Varying a minibinder against an IS607 family transposase

The target is a bacterial IS607 family transposase.

Target sequence: MKLSTYARQQGISYKTAWRWYKAGMLDAYQTETGTVIVRDPQTVQPLTGRIALYARVSSLDQKEDLTRQLARLKDYAAAKGYQVSKEVTEIASGLNDKRPKLEKLLADSSIGTIIVENRDRLTRFGAHYIVTLLEAQGRHVEMIFQTDTDDELVDDFVSVITSMAARMYGRPHSKRRAEKIKQCVEHVMQDEEPEECSSSRAIGSNETSMMHNKRSL

Starting binder: NKALDREFARFVSLVISFLRAAKRFKKSRSRRERRRLMRLMIRLFRQIMISYGRVMELLDEYEAAQQ

Structure prediction before any mutation:
Amino acid sequence: MKLSTYARQQGISYKTAWRWYKAGMLDAYQTETGTVIVRDPQTVQPLTGRIALYARVSSLDQKEDLTRQLARLKDYAAAKGYQVSKEVTEIASGLNDKRPKLEKLLADSSIGTIIVENRDRLTRFGAHYIVTLLEAQGRHVEMIFQTDTDDELVDDFVSVITSMAARMYGRPHSKRRAEKIKQCVEHVMQDEEPEECSSSRAIGSNETSMMHNKRSL
Amino acid sequence: NKALDREFARFVSLVISFLRAAKRFKKSRSRRERRRLMRLMIRLFRQIMISYGRVMELLDEYEAAQQ
Repeated sequence: MKLSTYARQQGISYKTAWRWYKAGMLDAYQTETGTVIVRDPQTVQPLTGRIALYARVSSLDQKEDLTRQLARLKDYAAAKGYQVSKEVTEIASGLNDKRPKLEKLLADSSIGTIIVENRDRLTRFGAHYIVTLLEAQGRHVEMIFQTDTDDELVDDFVSVITSMAARMYGRPHSKRRAEKIKQCVEHVMQDEEPEECSSSRAIGSNETSMMHNKRSL
Repeated sequence: NKALDREFARFVSLVISFLRAAKRFKKSRSRRERRRLMRLMIRLFRQIMISYGRVMELLDEYEAAQQ
């Protein structure tokens, strides 16, 4: 039924019905012409404030992944019967402190629930503090998947190390050594056991083998 | 240049130690072991950053001396 018809049936003003729709309390959708249709007038969800989707990828090369992530968030919200007020997308590293779109979303007190795919999409570090501060305001973060973000942090470390090797490779007197580093990275990451990197043996291979299990230095 | 060769060897050794810890971290299912490996990787990464800076300084000095 139209939102205006719903408001009349419930004995509320159209302005009140519109506020309920925008707050995600109604099982309703907006048509392409802008008309709001209430699908199940018997369903009134608890007021949790407005609902926002937040999607993030680390680089512009991942824009298709961002689109797929946003689609999964929208499907999740639809399955839960949520009315989504904002869809926020951001291209920024999870190690970067500056996420202006996330910051705007956190500062918007009308948003009671932020839906992310996992904790890492929110941030690499300090997600617990963000969740805690929001909960002190009666606001929530809802995660579709419980994933370990530490694996992605490890990948970021490897990426930085690979970038260092590339910069060394660009220097005329370090090419051979930089190429050796690239080869070592490839062998270690591929689970291959070629002749071990000679640098490891030169620095005490027994220490390297034994110390991985015992936090060596 | 002997100082450059020495610092390169240290950088490579640190990188290898880091990558082995990273590989073990990704294979481990123990929460305690993963935490230990993460702390080790953070320590090694800091040392890698310091060693990188020294390598780049020695390269700059060597290249300046070629003029």

All structures and binding effects here are predictions from modelled interfaces, not measurements.

Round 1 makes the binder mutations R36→K/Y62→F, both in the second helix. R36 has no stable partner, while Y62 rests against target H173. Predicted binding is essentially unchanged, so the start remains the working design. F62 still meets H173, suggesting that the tyrosine hydroxyl adds little.

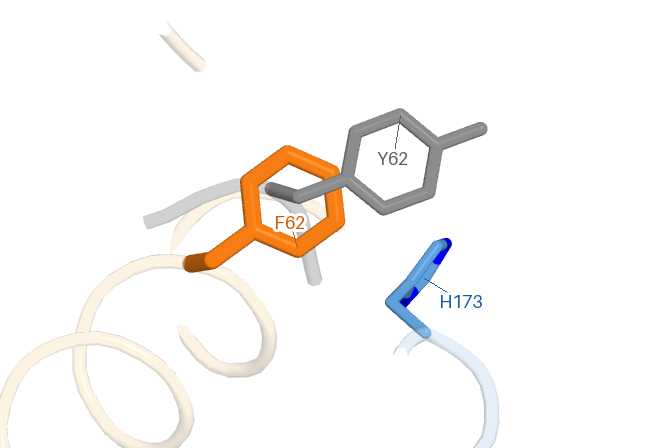
Binder Y62→F beside target H173, with the old side chain gray, the new one orange and the target blue. Dashes in these pictures mark polar contacts in a single prediction; only those that persist from model to model count as bonds in the text.

Round 2 tries A9→D/F25→R in the first helix. A9 makes no lasting contact, and F25 lies against target D150, D151 and V154. The pair is predicted to bind more tightly and becomes the working design. D9 forms a salt bridge with target R177, while R25 touches D150 and bridges to D151. Both plausibly help by matching the charge opposite them, though their contributions cannot be separated.

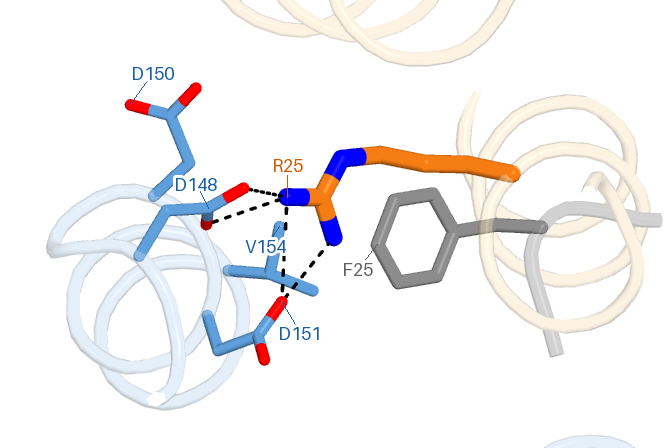
Binder F25→R with target D148, D150, D151 and V154.

Round 3 brings F11→A/I16→W. F11 nestles among target M164, M168 and I181, whereas I16 only grazes target K180. The change is expected to hurt and is dropped. W16 reaches target C184, but A11 loses the ring's contacts, probably leaving a hydrophobic patch uncovered.

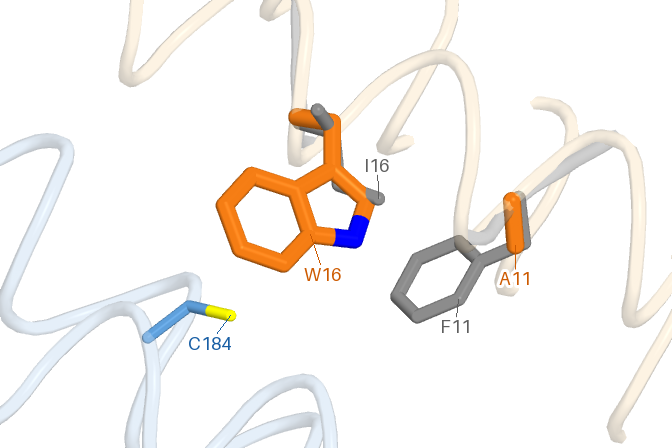
Binder F11→A/I16→W with target C184, the old binder overlaid on the new pose.

Round 4 combines D9→A/F45→M. D9 pairs with target R177, and F45, in the second helix, contacts target F157, V160 and I161. This variant comes out behind in the prediction and is set aside. The binder docks differently, with M45 against target H128 and Y129 and A9 brushing target S200. The lost salt bridge may have helped hold it in place.

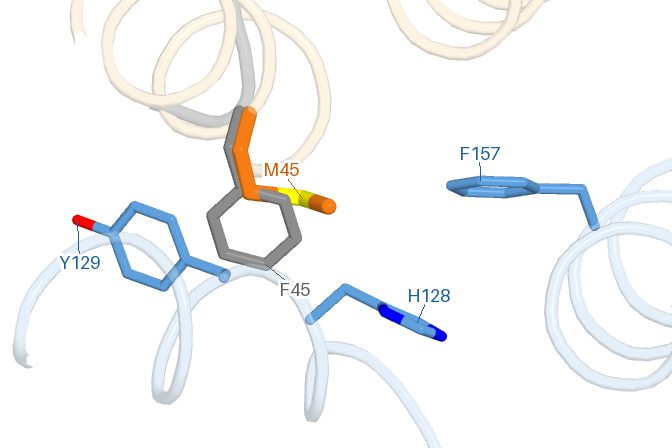
Binder F45→M with target H128, Y129 and F157, the old binder overlaid on the new pose.

Round 5 tests F18→V/F45→K. Both rings press on target F157 and I161, and F45 also meets V160. The variant is predicted to bind far more weakly and is discarded. No reliable bound arrangement emerges, but shrinking one hydrophobic side chain and charging the other would be expected to suit this oily surface poorly.

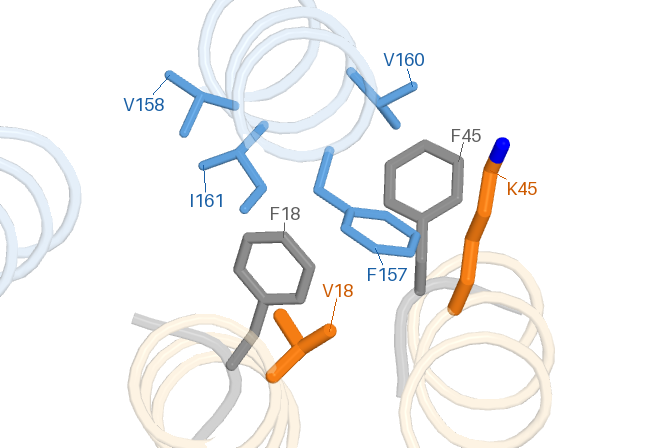
Binder F18→V/F45→K with target F157, V158, V160 and I161.

Round 6 makes R20→G/F45→M. R20 has no regular partner, while F45 sits on target F157, V160 and I161. The combination is predicted to boost binding and is carried forward. M45 settles against target L153 and F157, and binder I48 and M49 take over from I42 in touching F157. Flexible methionine may let the helix repack. Since round 4 also included it, the accompanying mutation seems to matter, though no contact explains a role for G20.

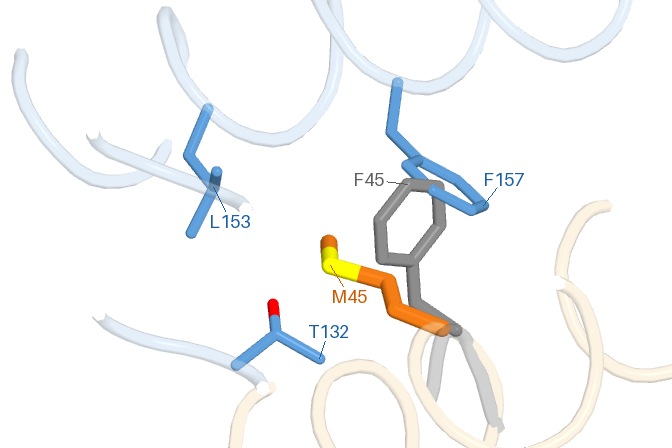
Binder F45→M with target T132, L153 and F157, the old binder overlaid on the new pose.

Round 7 changes only F11→T, replacing the ring that meets target M164, M168 and I181. The mutation is predicted to diminish binding, so F11 stays. T11 holds none of those contacts, and binder V55 loses target M168. As with alanine, the side chain is probably too short to cover the patch.

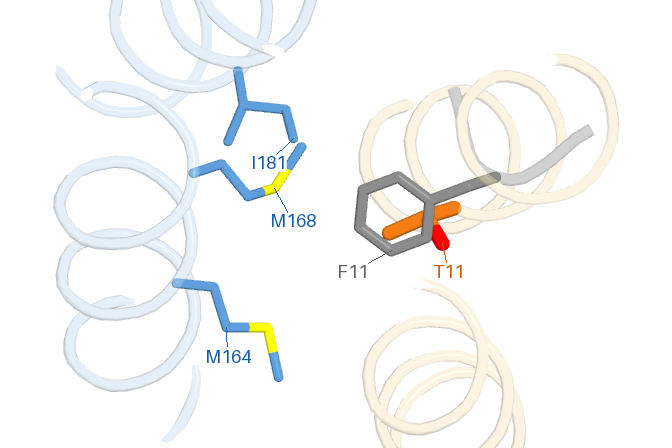
Binder F11→T with target M164, M168 and I181.

In round 8, D5→R reverses a charge that pairs with target R177. It is expected to hurt and is not kept. R5 only skims R177, and the binder shifts, rearranging its second helix's contacts around target F157. Repulsion between the arginines is a likely cause.

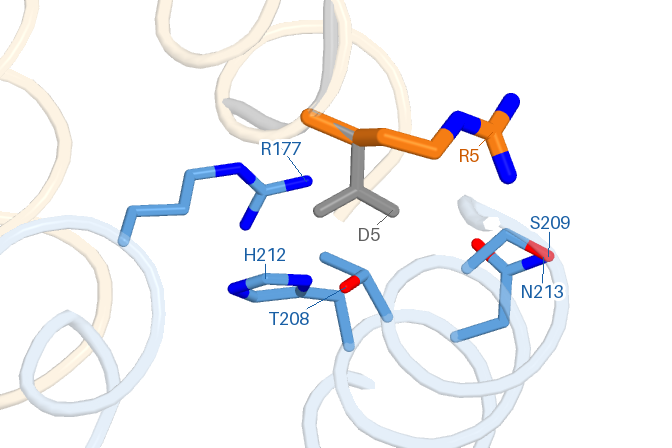
Binder D5→R with target R177, T208, S209, H212 and N213, the old binder overlaid on the new pose.

Round 9 tries D5→L/K23→H. D5 bridges to target R177, and K23 lightly touches target H187. The pair comes out far behind in the prediction and is dropped. In a different pose, L5 lies on target M168 and Y169, while H23 hydrogen bonds to the backbone of target M189 and D191. Leucine may favor an oilier site, but either mutation could drive the move.

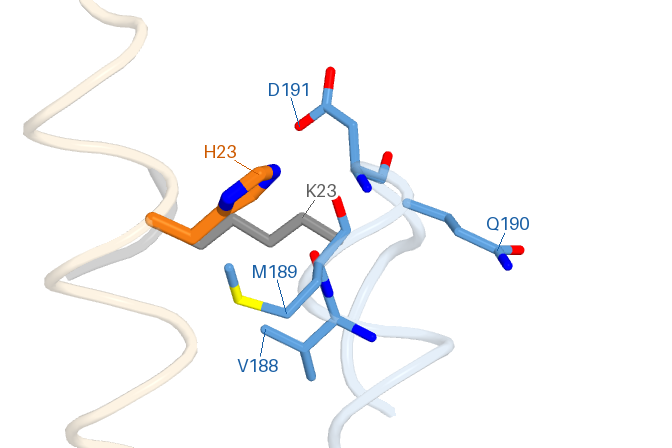
Binder K23→H with target V188 through D191, the old binder overlaid on the new pose.

Round 10 introduces F18→Y/I42→D. F18 contacts target F157 and I161, while I42 now lacks a steady partner. Predicted binding is much weaker, and the working design stands. The binder reorients, placing Y18 on target L153 and F157 and leaving D42 unpaired. A hydroxyl and a charge are probably costly so near a hydrophobic surface.

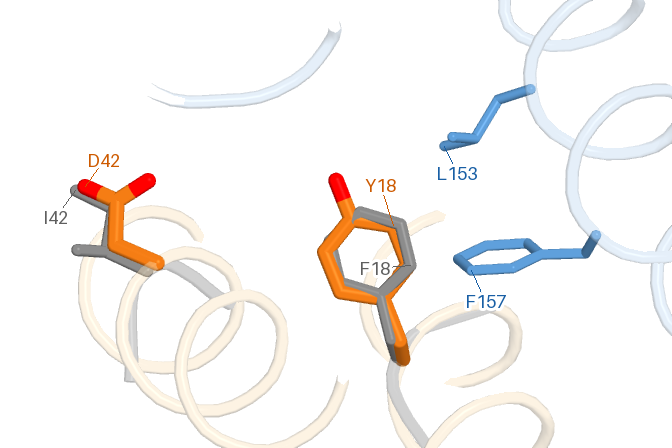
Binder F18→Y/I42→D with target L153 and F157, the old binder overlaid on the new pose.

Round 11 makes D9→P, replacing a salt bridge partner of target R177. This is expected to hurt badly and is rejected. P9 makes no lasting contact, and the binder sits differently. Beyond removing the charge, proline lacks a backbone hydrogen bond donor and likely distorts the first helix.

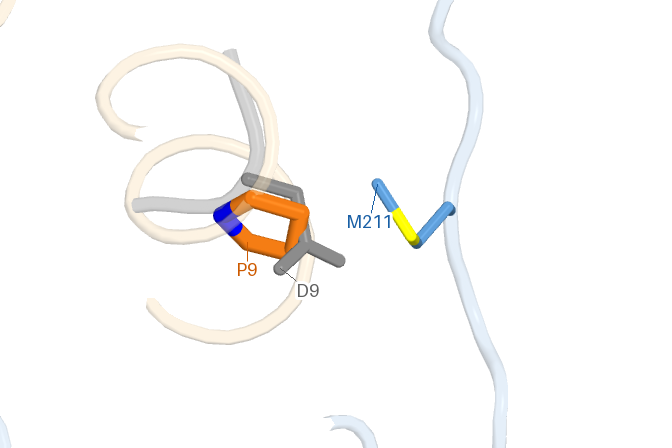
Binder D9→P with target M211, the old binder overlaid on the new pose.

Round 12 tests D5→N/R46→K. D5 pairs with target R177, and R46 has no consistent contact. The prediction is about level, so the working design stays. N5 just brushes R177, and K46 remains free. The salt bridge from position 5 thus looks dispensable, which points to the added positive charge as the trouble in round 8.

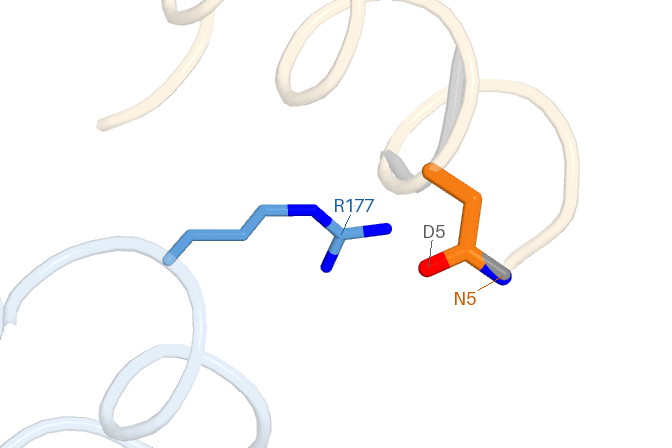
Binder D5→N with target R177, the old binder overlaid on the new pose.

Round 13 combines N1→L/M45→L. N1 sits unengaged at the binder's tip, while M45 touches target L153 and F157. The pair is predicted to diminish binding sharply and is discarded. L1 finds target H173, and L45 keeps only F157, which binder I48 and M49 lose. Branched leucine may fit less well than methionine, although the mutation at the tip could also be responsible.

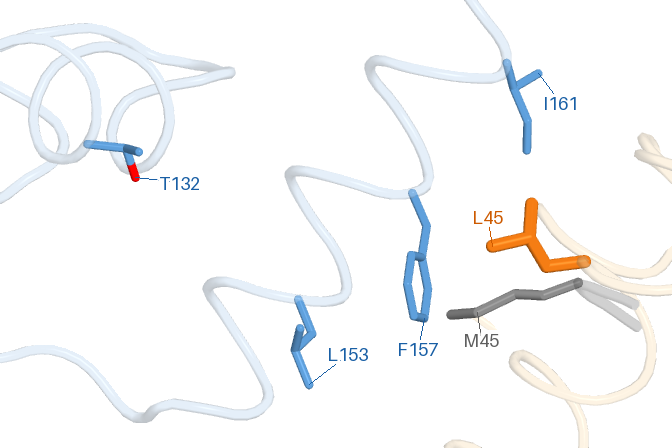
Binder M45→L with target T132, L153, F157 and I161.

Round 14 brings F18→Y/M49→K. F18 rests on target F157 and I161, and M49 on F157 and M164. The variant is predicted to bind much more weakly and is dropped. In a changed pose, Y18 meets target H128 and F157 and hydrogen bonds to T132, while K49 lies against target Y129. Again, polar groups seem to unsettle the hydrophobic center, though tyrosine's own effect is not isolated.

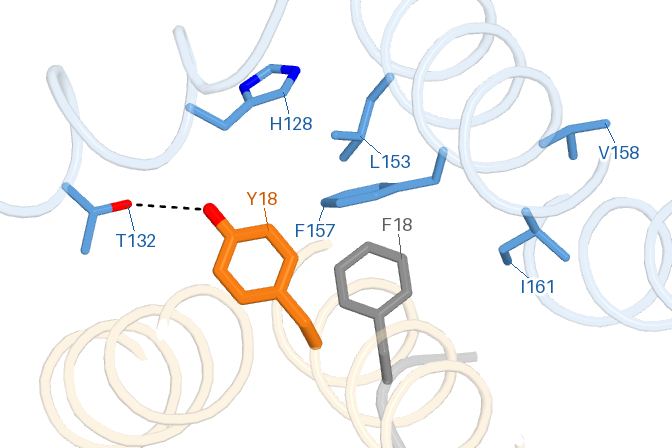
Binder F18→Y with target residues including H128, T132, F157 and I161.

Round 15 makes R34→H/R39→T in the second helix. R34 bridges to target D151, while R39 has no stable partner. Predicted binding hardly moves, and neither mutation is kept. Neither new residue engages the target. The lost bridge may matter little because binder R25 also pairs with D151.

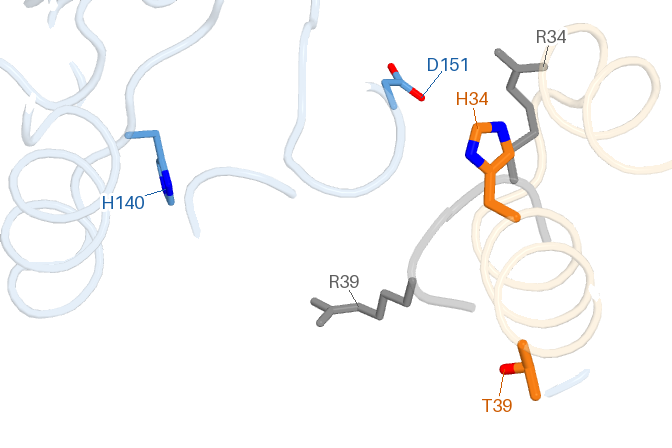
Binder R34→H/R39→T with target H140 and D151.

Round 16 tries R46→E/Y62→E. R46 is unengaged, and Y62 leans on target P172 and H173. The pair comes out behind in the prediction and is set aside. E46 finds no partner, E62 scarcely reaches H173, and the binder shifts, breaking the bridge from its D9 to target R177. Losing the ring may loosen this end, though the added negative charge could also contribute.

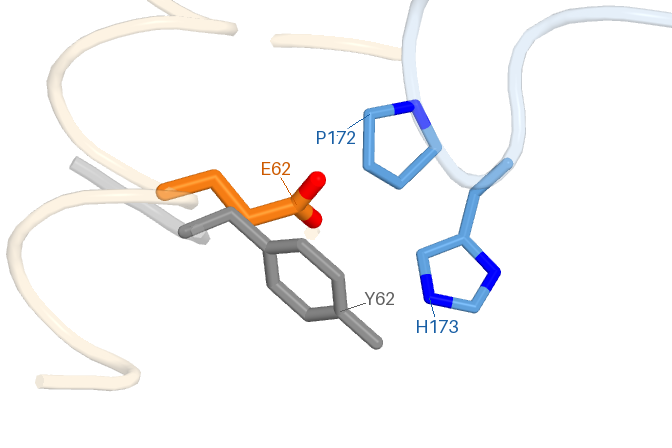
Binder Y62→E with target P172 and H173.

Round 17 changes F8→L in the first helix, where the ring touches target M168, S174 and R177. The mutation is expected to help and joins the working design. L8 keeps S174 and R177 but gives up M168, while binder L59 gains S174. The smaller side chain may let this end seat more comfortably, but the contacts alone do not explain the gain.

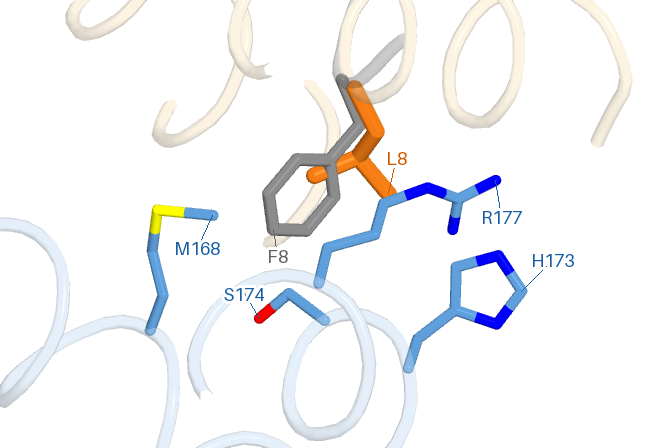
Binder F8→L with target M168, H173, S174 and R177.

The best design overall carries F8→L/A9→D/R20→G/F25→R/F45→M. It is predicted to bind far more tightly than the start, with a confidently modelled interface.

Final sequence: NKALDRELDRFVSLVISFLGAAKRRKKSRSRRERRRLMRLMIRLMRQIMISYGRVMELLDEYEAAQQ

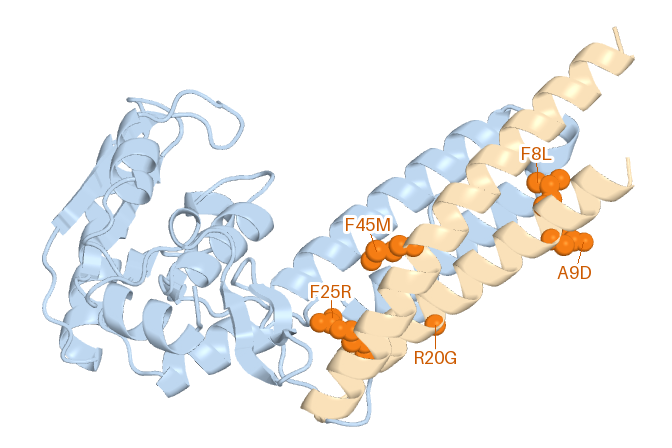
The final complex, with the target pale blue, the binder pale orange and side chains that differ from the start as orange spheres.

The predictions favor a binder that covers the target's hydrophobic stripe of L153, F157, I161, M164 and M168 with nonpolar side chains. That means phenylalanine at binder positions 11 and 18 and methionine at 45 and 49, with the most direct evidence for F11. Toward one end, leucine is preferred over phenylalanine at binder position 8, and either tyrosine or phenylalanine at 62 suits target H173.

Around that stripe, the predictions favor complementary charges: aspartate at binder position 9 facing target R177, and arginine at 25 facing target D150 and D151. The additional salt bridges from binder D5 and R34 appear optional. The things to avoid are a small side chain at binder position 11, a positive charge at 5, proline at 9, and, judging from paired mutations, polar or charged groups in and beside the hydrophobic center.